A tyrosine on a helix, with two lysines just beyond it, is the most distinctive residue of this site on a YgiT-type zinc finger protein from Enterococcus. Strands and loops bearing glutamates make up much of the rest. The binder is an antibody Fv. Every structure here is computed, and whether binding rises or falls is a prediction that no experiment has checked.

Target sequence: MYCANCKKEMKDSTTKMEAPGKESTVEVVNIPSSICPNCEAQVVDSITAALVYKSAKKCKEATLDFDKLSGIGIMAGKLSK

Starting Fv: VH: EVQLVESGGGLVQPGKSLKLSCEASGFTFSDYHMHWVRQAPGRGLESVAYISPKGKEKKYADAVKGRFTVSRDNAKNLLFLQMNILKSEDTAMYYCARQYQPFDYWGQGTMVTVSS VL: DIQMTQSPSSLPASLGDRVTINCQASQDIGLSLNWYQQKPGKAPKLLIYYADIDNDGVPSRFSGSGSGRDSSFTISSLESEDIGSYYCQQIKQKPQTFGPGTKLEIK

The two are predicted to dock like this:
Amino acid sequence: MYCANCKKEMKDSTTKMEAPGKESTVEVVNIPSSICPNCEAQVVDSITAALVYKSAKKCKEATLDFDKLSGIGIMAGKLSK
Amino acid sequence: EVQLVESGGGLVQPGKSLKLSCEASGFTFSDYHMHWVRQAPGRGLESVAYISPKGKEKKYADAVKGRFTVSRDNAKNLLFLQMNILKSEDTAMYYCARQYQPFDYWGQGTMVTVSS
Amino acid sequence: DIQMTQSPSSLPASLGDRVTINCQASQDIGLSLNWYQQKPGKAPKLLIYYADIDNDGVPSRFSGSGSGRDSSFTISSLESEDIGSYYCQQIKQKPQTFGPGTKLEIK
């Protein structure tokens, strides 16, 4: 995957996002992303981003670890597209 | 609570300049992508400018490239839009908006009227 | 830039009607699409993000669907408070462009 701005090959990374939770804002960590090493541009796939927001809406805790969502079955069929 | 307050609008003649400000409070401003969006009277929403959290990346609509400059002062929680060489087509309500992936908070806008 | 279109541009409807507004993108945007409601004289409010996720406080009668180039927004049973303009917005790439809007009116 190449950065649309820099035309450089992007690197696999993780990021965090704040998302609305059930009672308060949830920080979702360890979200798979791609980052441009030159300009800081980060890309999270739209299916992954939708899962982050859907999972966060159900969450009452302040932090949600994206890696732990894979054990719940929420993600297994969604990331294929 | 989260607030965004725009200021600096007004009546200006074509070819003149105007600088808009947006004061942010209730959140960690330096963590957020920020946008300027405008709406001409009776018309739809148009994205004008974007600035990344640290200010390293900026993007502009084609209609304003070379004339408008977005900037931010993260120490003062301020977002700016410098508008040069104003045209009658730039007449609009100008909003600042916070991007939390969607644009979840918007200011109430500041009106810019460009007429001769 | 990604061009967005909406249909219809104006939508008169009766209370209790099911209302559907369509949005098309000039290229594939996946699920990267938001819907906003704007009342006259007010800033827009986010209703739906990432195609089908309801924002906090949004009534359950509002829903979104679609992906790729075609998306839709539906009000299952129109209420008087739903009068206003509705905009889609692609968020796949900057500038994150808006559709031209749909004006929803009670007839």
């Amino acid at each position: 995957m190449y950065c649309a701005n820099c035309k450089k090959e992007m690197k696999d990374s993780t990021t965090k996002m704040e998302a609305p939770g059930k009672e308060s804002t949830v920080e979702v960590v360890n979200i798979p992303s791609s980052i441009c090493p030159n300009c800081e541009a980060q890309v999270v796939d739209s299916i992954t981003a939708a899962l982050v927001y859907k999972s966060a809406k159900k969450c009452k805790e302040a932090t949600l670890d994206f890696d732990k969502l894979s054990g719940i079955g929420i993600m297994a069929g969604k990331l294929s597209k | 609570e989260v607030q965004l307050v725009e200021s600096g609008g007004g009546l200006v003649q074509p070819g003149k300049s105007l600088k808009l400000s947006c004061e942010a409070s209730g959140f960690t401003f330096s963590d957020y992508h920020m946008h300027w969006v405008r709406q001409a009277p009776g018309r739809g929403l148009e994205s004008v400018a974007y600035i990344s959290p640290k200010g390293k990346e900026k993007k502009y609509a084609d209609a304003v490239k070379g004339r408008f400059t977005v900037s931010r002062d993260n120490a003062k929680n301020l977002l700016f839009l410098q508008m040069n060489i104003l045209k009658s087509e730039d007449t609009a309500m100008y909003y600042c908006a916070r991007q939390y992936q969607p644009f979840d908070y918007w200011g109430q806008g500041t009106m810019v009227t460009v007429s001769s | 830039d990604i061009q967005m279109t909406q249909s219809p541009s104006s939508l008169p409807a009766s209370l209790g009607d099911r209302v559907t507004i369509n949005c098309q993108a000039s290229q594939d945007i996946g699920l990267s699409l938001n819907w906003y409601q704007q009342k006259p004289g007010k800033a827009p409010k986010l209703l739906i993000y990432y195609a089908d996720i309801d924002n906090d406080g949004v009534p359950s009668r509002f829903s979104g669907s679609g992906s790729g180039r075609d998306s839709s927004f539906t009000i299952s049973s129109l209420e008087s408070e739903d009068i206003g303009s509705y905009y889609c917005q692609q968020i796949k790439q900057k500038p994150q462009t808006f559709g031209p809007g749909t004006k929803l009116e009670i007839k």

Binder residues carry H: for the heavy chain or L: for the light chain, numbered sequentially along each, and target residues have no prefix. Each variant is built on the working design, the best so far, and compared with it. The starting Fv has no reliable pose on the target.

## Variant 1: H:Y100L and L:Y49W

With H:Y100L in CDR-H3 and L:Y49W in the light framework, predicted binding is weaker. One tyrosine loses its ring and hydroxyl, while the other becomes a bulkier indole. Neither the starting Fv nor this variant docks convincingly, so there are no contacts to explain the drop.

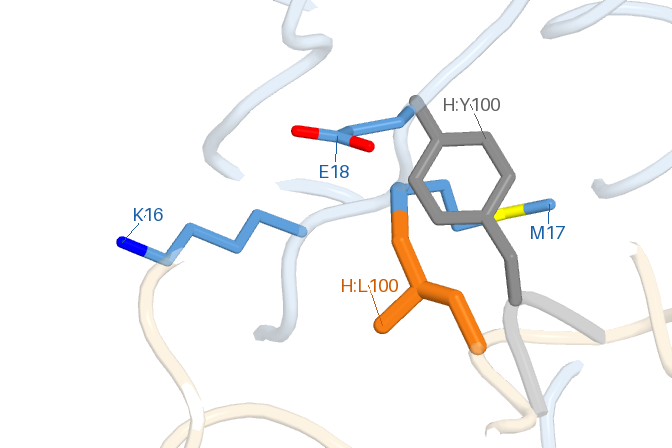
H:Y100L near target K16, M17 and E18, with the old binder laid onto the new pose; in the close-ups the old side chain is gray, the new one orange and target residues blue. These views use one predicted model apiece and draw its polar contacts as dashes; the discussion ignores those that don't recur across predictions.

## Variant 2: H:Y100R and L:I53A

Pairing H:Y100R with L:I53A in CDR-L2 also underperforms in silico. Arginine brings a positive charge to CDR-H3, and alanine removes most of a hydrophobic side chain. The pose is still unsettled, and the starting Fv remains the working design.

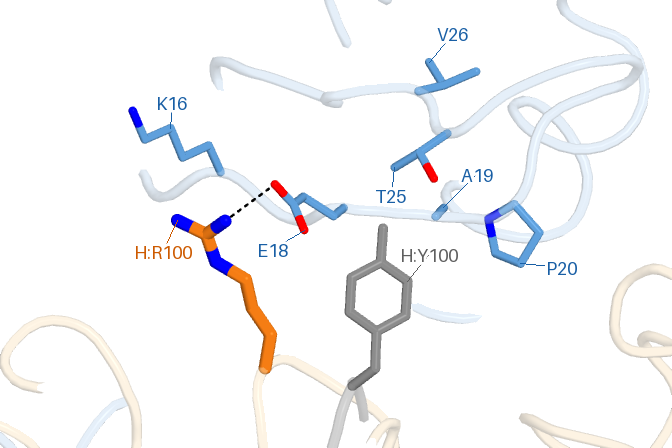
H:Y100R with target K16, E18, A19, P20, T25 and V26.

## Variant 3: H:Y32M and H:E57N

H:Y32M in CDR-H1 and H:E57N in CDR-H2 make the modelled interaction stronger. A credible pose now appears, in which H:N57 grazes target N5, C39, E40 and A41, while H:M32 makes no consistent contact. Removing a negative charge beside E40 plausibly relieves repulsion, though the two substitutions cannot be separated. Both are carried forward.

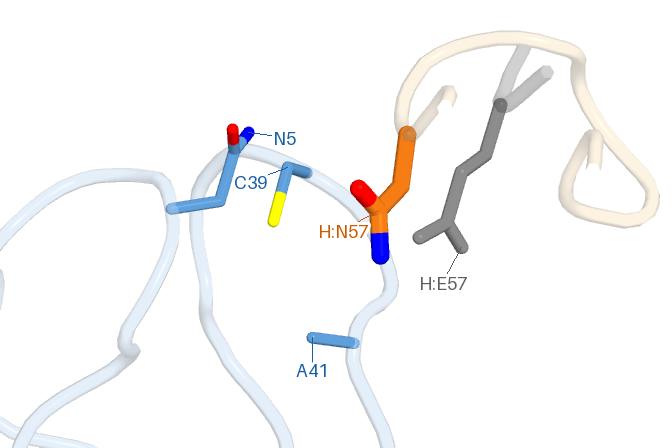
H:E57N with target N5, C39 and A41.

## Variant 4: L:S32T

Computed binding goes down with L:S32T in CDR-L1. The serine only brushes target S46, and with threonine the pose becomes uncertain. So light a contact hardly explains the loss, though the extra methyl may crowd the loop. Serine stays.

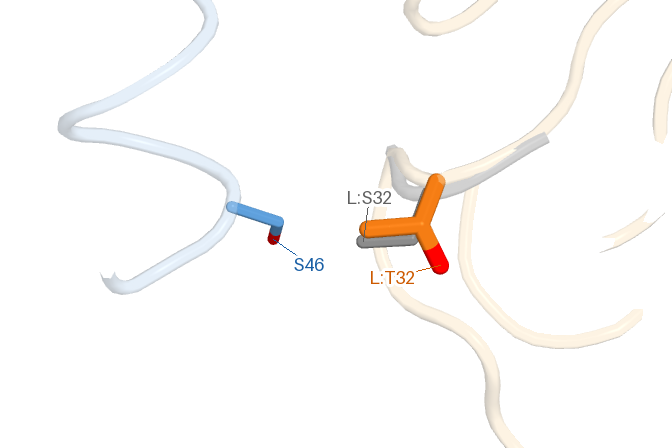
L:S32T beside target S46.

## Variant 5: H:K54H and L:I53L

The variant carrying H:K54H in CDR-H2 and L:I53L is predicted to bind more weakly. In the working design H:K54 lies against target E40, and L:I53 against target K54; the variant has no dependable pose. Histidine is shorter than lysine and mostly neutral, so it may be a poorer neighbour for glutamate, while leucine shifts the branch point of the side chain. Either could be responsible, and neither is kept.

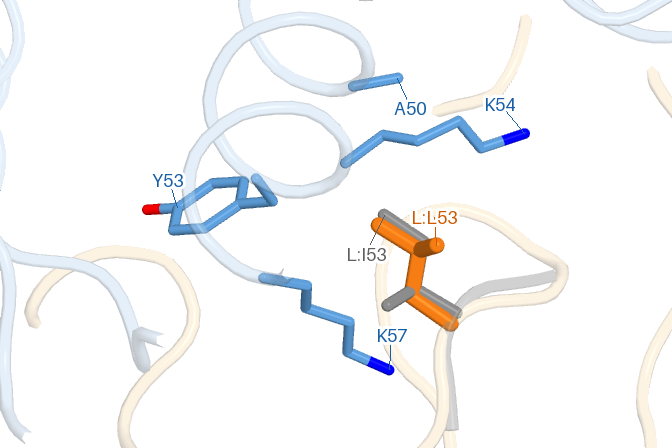
L:I53L with target A50, Y53, K54 and K57.

## Variant 6: L:Y50I

L:Y50I in CDR-L2 makes the modelled interaction much weaker. The tyrosine lies across target S46, A49, A50 and Y53, where the small helix side chains leave room for a flat ring. With isoleucine the model no longer places the Fv reliably. Since this is a lone substitution, it suggests that hydrophobicity is not enough without the ring's breadth and reach.

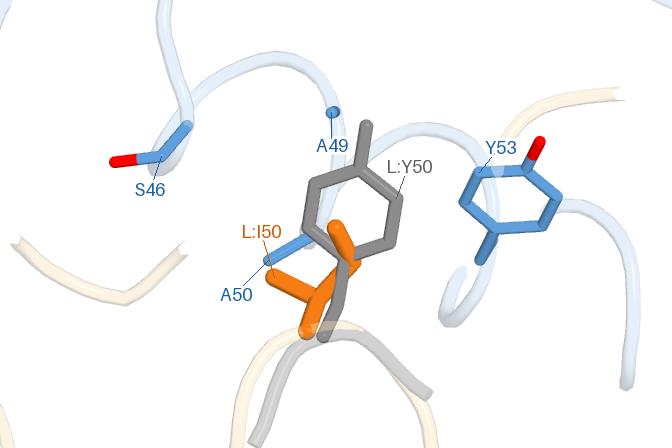
L:Y50I with target S46, A49, A50 and Y53.

## Variant 7: L:S32N and L:I53Y

Predicted binding is far weaker with L:S32N and L:I53Y. The serine's light touch on S46 and the isoleucine's packing on target K54 give way to an unresolved pose. Both replacements are larger, so crowding against the helix is a reasonable guess, though its source is unclear. The working design is unchanged.

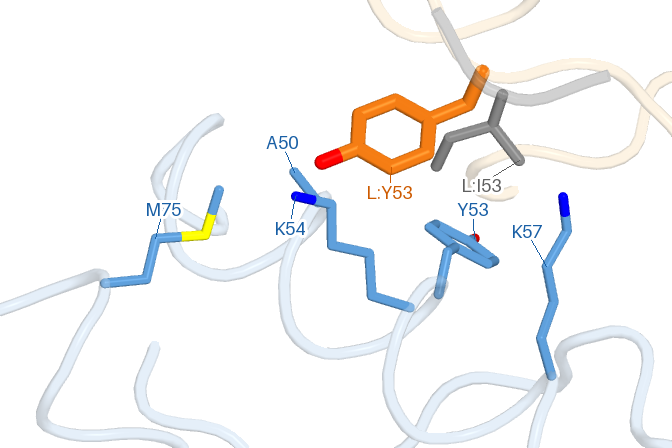
L:I53Y with target A50, Y53, K54, K57 and M75.

## Variant 8: H:K58I and L:D54N

H:K58I in CDR-H2, together with L:D54N in CDR-L2, outperforms the working design in silico. H:K58 has no persistent contact, whereas the isoleucine just reaches target N5. L:N54 keeps the aspartate's backbone hydrogen bond to K57, as a main-chain interaction can.

Nearby, H:K56 gains a backbone hydrogen bond to E40 and H:N57 now rests against N5. CDR-H2 seems to sit more closely on the target, although the credit cannot be assigned to either substitution alone. This becomes the working design.

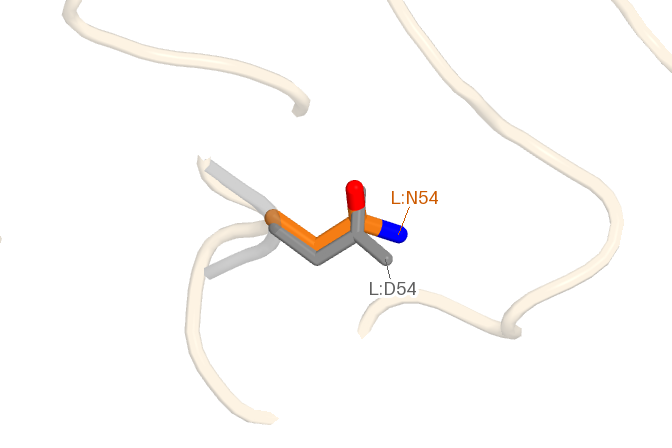
L:D54N, with no target residue close enough to be drawn.

## Variant 9: L:Y50S and L:I53T

Computed binding falls steeply with L:Y50S and L:I53T. Small polar side chains replace the ring that covers S46, A49, A50 and Y53 and the isoleucine that meets target K54, and no trustworthy pose remains. Lost packing surface is the likely cause, in keeping with L:Y50I. Both are discarded.

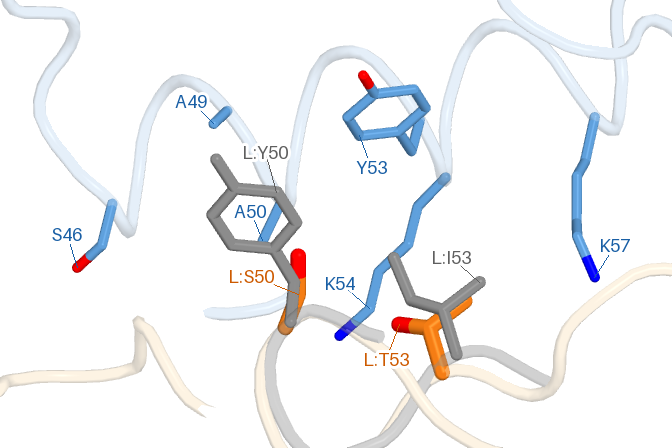
L:Y50S and L:I53T, laid onto the earlier design's pose, with target S46, A49, A50, Y53, K54 and K57.

## Variant 10: H:P102I and L:L31D

With H:P102I in CDR-H3 and L:L31D in CDR-L1, the Fv is predicted to bind much more weakly. H:P102 nestles against target P20 and Y53, while L:L31 packs against S46 and I47 and hydrogen-bonds to S46 through its backbone. The variant cannot be placed with confidence. Aspartate puts a charge beside hydrophobic I47, and isoleucine gives up proline's backbone constraint, so both may hurt. Neither is retained.

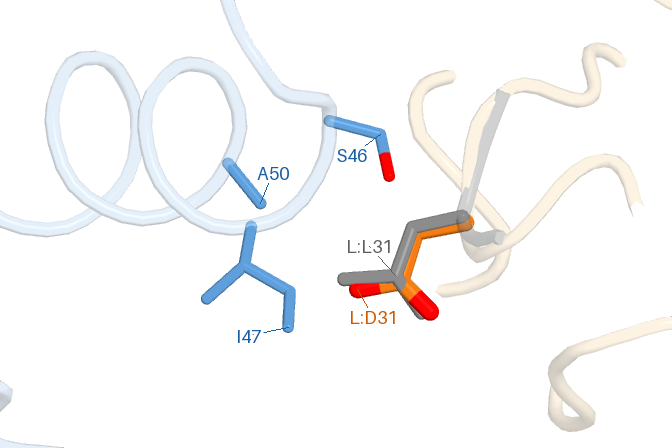
L:L31D, laid onto the earlier design's pose, with target S46, I47 and A50.

## Variant 11: H:P102A and L:Y49N

The combination of H:P102A and L:Y49N badly underperforms in silico. Both original residues press on target Y53, and the proline on P20 as well. Their smaller replacements leave the pose in doubt, probably because Y53 loses nonpolar cover from both chains at once. The proline and tyrosine stay.

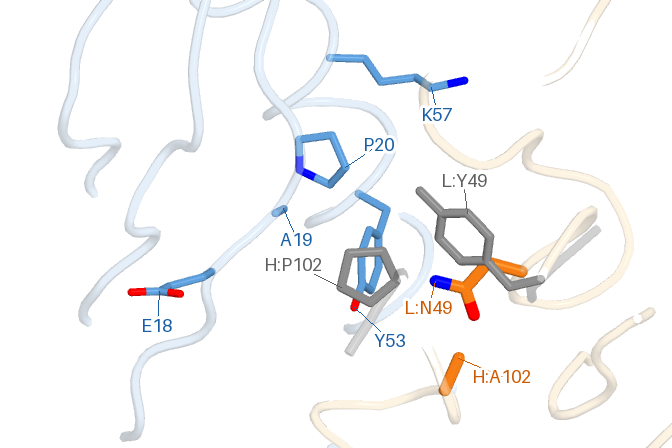
L:Y49N and H:P102A with target E18, A19, P20, Y53 and K57.

## Variant 12: H:K56A and L:G30N

H:K56A in CDR-H2 with L:G30N in CDR-L1 gives weaker predicted binding. Yet H:A56 keeps the lysine's backbone hydrogen bond and packing with E40, and L:N30 forms a hydrogen bond to S46, which glycine only skims. The contacts do not account for the decline. Losing a positive charge near E40, or the backbone freedom of glycine, might outweigh the new bond. The pair is dropped.

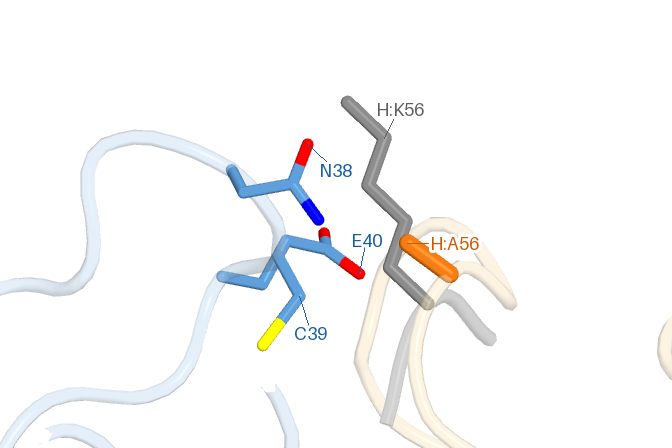
H:K56A with target N38, C39 and E40.

## Variant 13: H:P102I and L:Y49K

The modelled interaction gets far weaker when H:P102I is combined with L:Y49K. Again the packing on P20 and Y53 gives way to an uncertain pose. Lysine offers Y53 no ring and adds positive charge near target K57. The proline is only ever replaced alongside another residue, so its share of these losses is unknown. The working design stands.

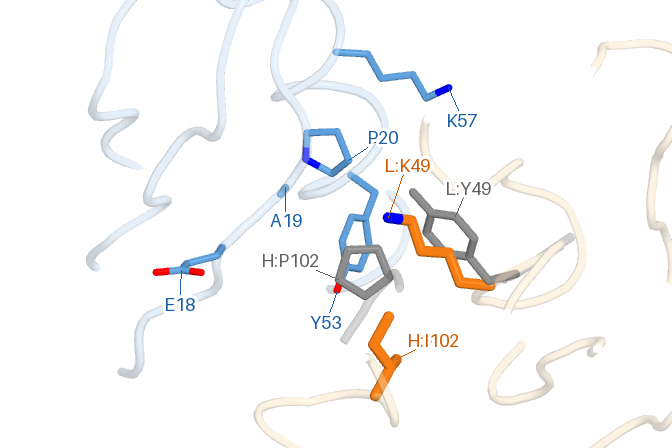
L:Y49K and H:P102I with target E18, A19, P20, Y53 and K57.

## Variant 14: L:L31M

L:L31M alone sends computed binding sharply down. Leucine fits against S46 and I47 with its backbone bonded to S46, but methionine yields no settled pose. As both are hydrophobic, the position appears to need leucine's compact, branched shape, which the aspartate tried earlier cannot match in size or nonpolar character. Leucine is kept.

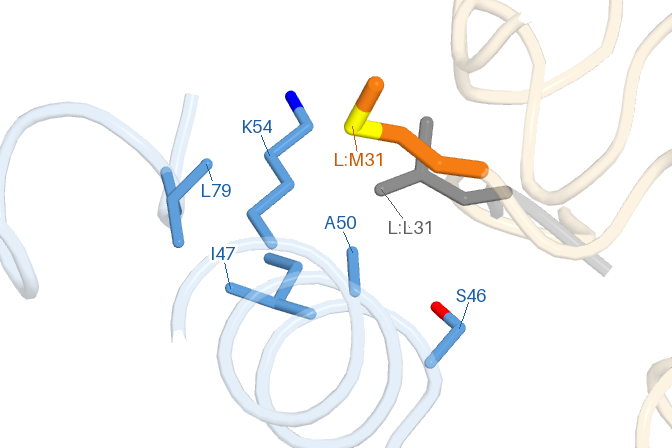
L:L31M with target S46, I47, A50, K54 and L79.

## Variant 15: H:S52V and L:S32T

Predicted binding is much weaker for H:S52V in CDR-H2 with L:S32T. H:S52 sits against E40 and hydrogen-bonds to it, while L:S32 lightly touches S46; the variant's placement is unreliable. Valine has no hydroxyl to offer the glutamate, which probably matters, but L:S32T is unfavorable by itself in an earlier background. Both serines remain.

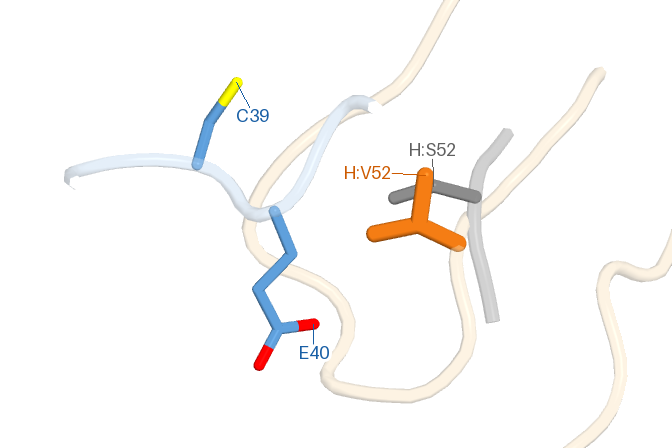
H:S52V with target C39 and E40.

## Variant 16: H:H33P

With H:H33P in CDR-H1, the Fv is predicted to bind much more tightly. Neither histidine nor proline makes a lasting contact with the target. The gains are in CDR-H3, where H:Y100 now hydrogen-bonds to the backbone of E18 and H:F103 packs against E18 and A19. The effect therefore looks indirect: proline may stiffen CDR-H1 or make room for CDR-H3 to settle onto the strand. The substitution is kept.

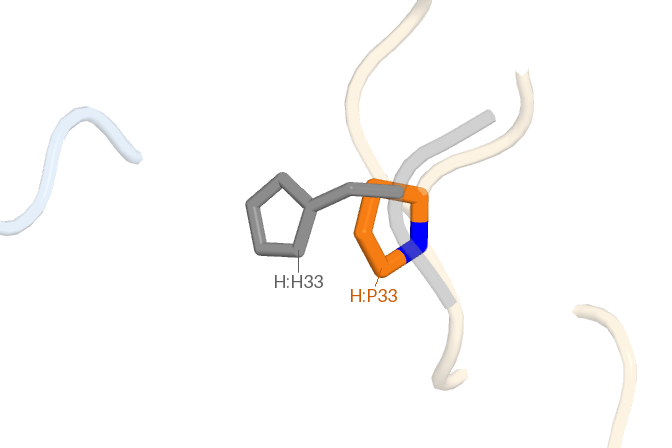
H:H33P, with no target residue near enough to be drawn.

## What the target wants

The best design overall is variant 16, carrying H:Y32M, H:H33P, H:E57N, H:K58I and L:D54N. It has a confidently modelled interface and far stronger predicted binding than the start.

Final Fv: VH: EVQLVESGGGLVQPGKSLKLSCEASGFTFSDMPMHWVRQAPGRGLESVAYISPKGKNIKYADAVKGRFTVSRDNAKNLLFLQMNILKSEDTAMYYCARQYQPFDYWGQGTMVTVSS VL: DIQMTQSPSSLPASLGDRVTINCQASQDIGLSLNWYQQKPGKAPKLLIYYADINNDGVPSRFSGSGSGRDSSFTISSLESEDIGSYYCQQIKQKPQTFGPGTKLEIK

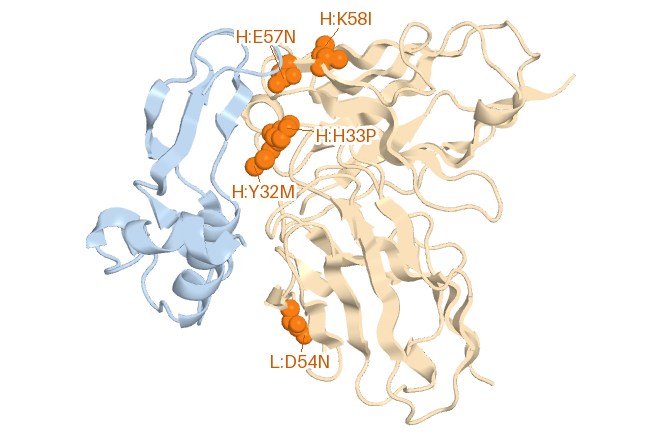
The whole final complex, with the target pale blue, the binder pale orange and side chains that differ from the start as orange spheres.

Along the helix, the predictions favor closely fitted nonpolar surfaces. Target Y53 is enclosed by L:Y49, L:Y50 and H:P102, with a backbone hydrogen bond from H:Q101. The clearest preferences are an aromatic ring at L:Y50 and a branched leucine at L:L31, against S46 and I47. Further along, L:I53 packs against target K54 and K57, L:D52 forms a salt bridge with K54, and the backbone of L:N54 bonds to K57.

Around E40, the modelled interface favors a small hydrogen-bonding side chain at H:S52, lysines at H:K54 and H:K56, and neutral H:N57 against N5 and C39, though these positions are tested only in pairs. The stretch from E18 to P20 takes the rings of H:Y100, H:P102 and H:F103, apparently helped by H:P33 from outside the contact surface.

The predictions argue against stripping rings from around Y53, enlarging L:S32, placing an acid beside E40 or I47, and assuming that one hydrophobic side chain can stand in for another.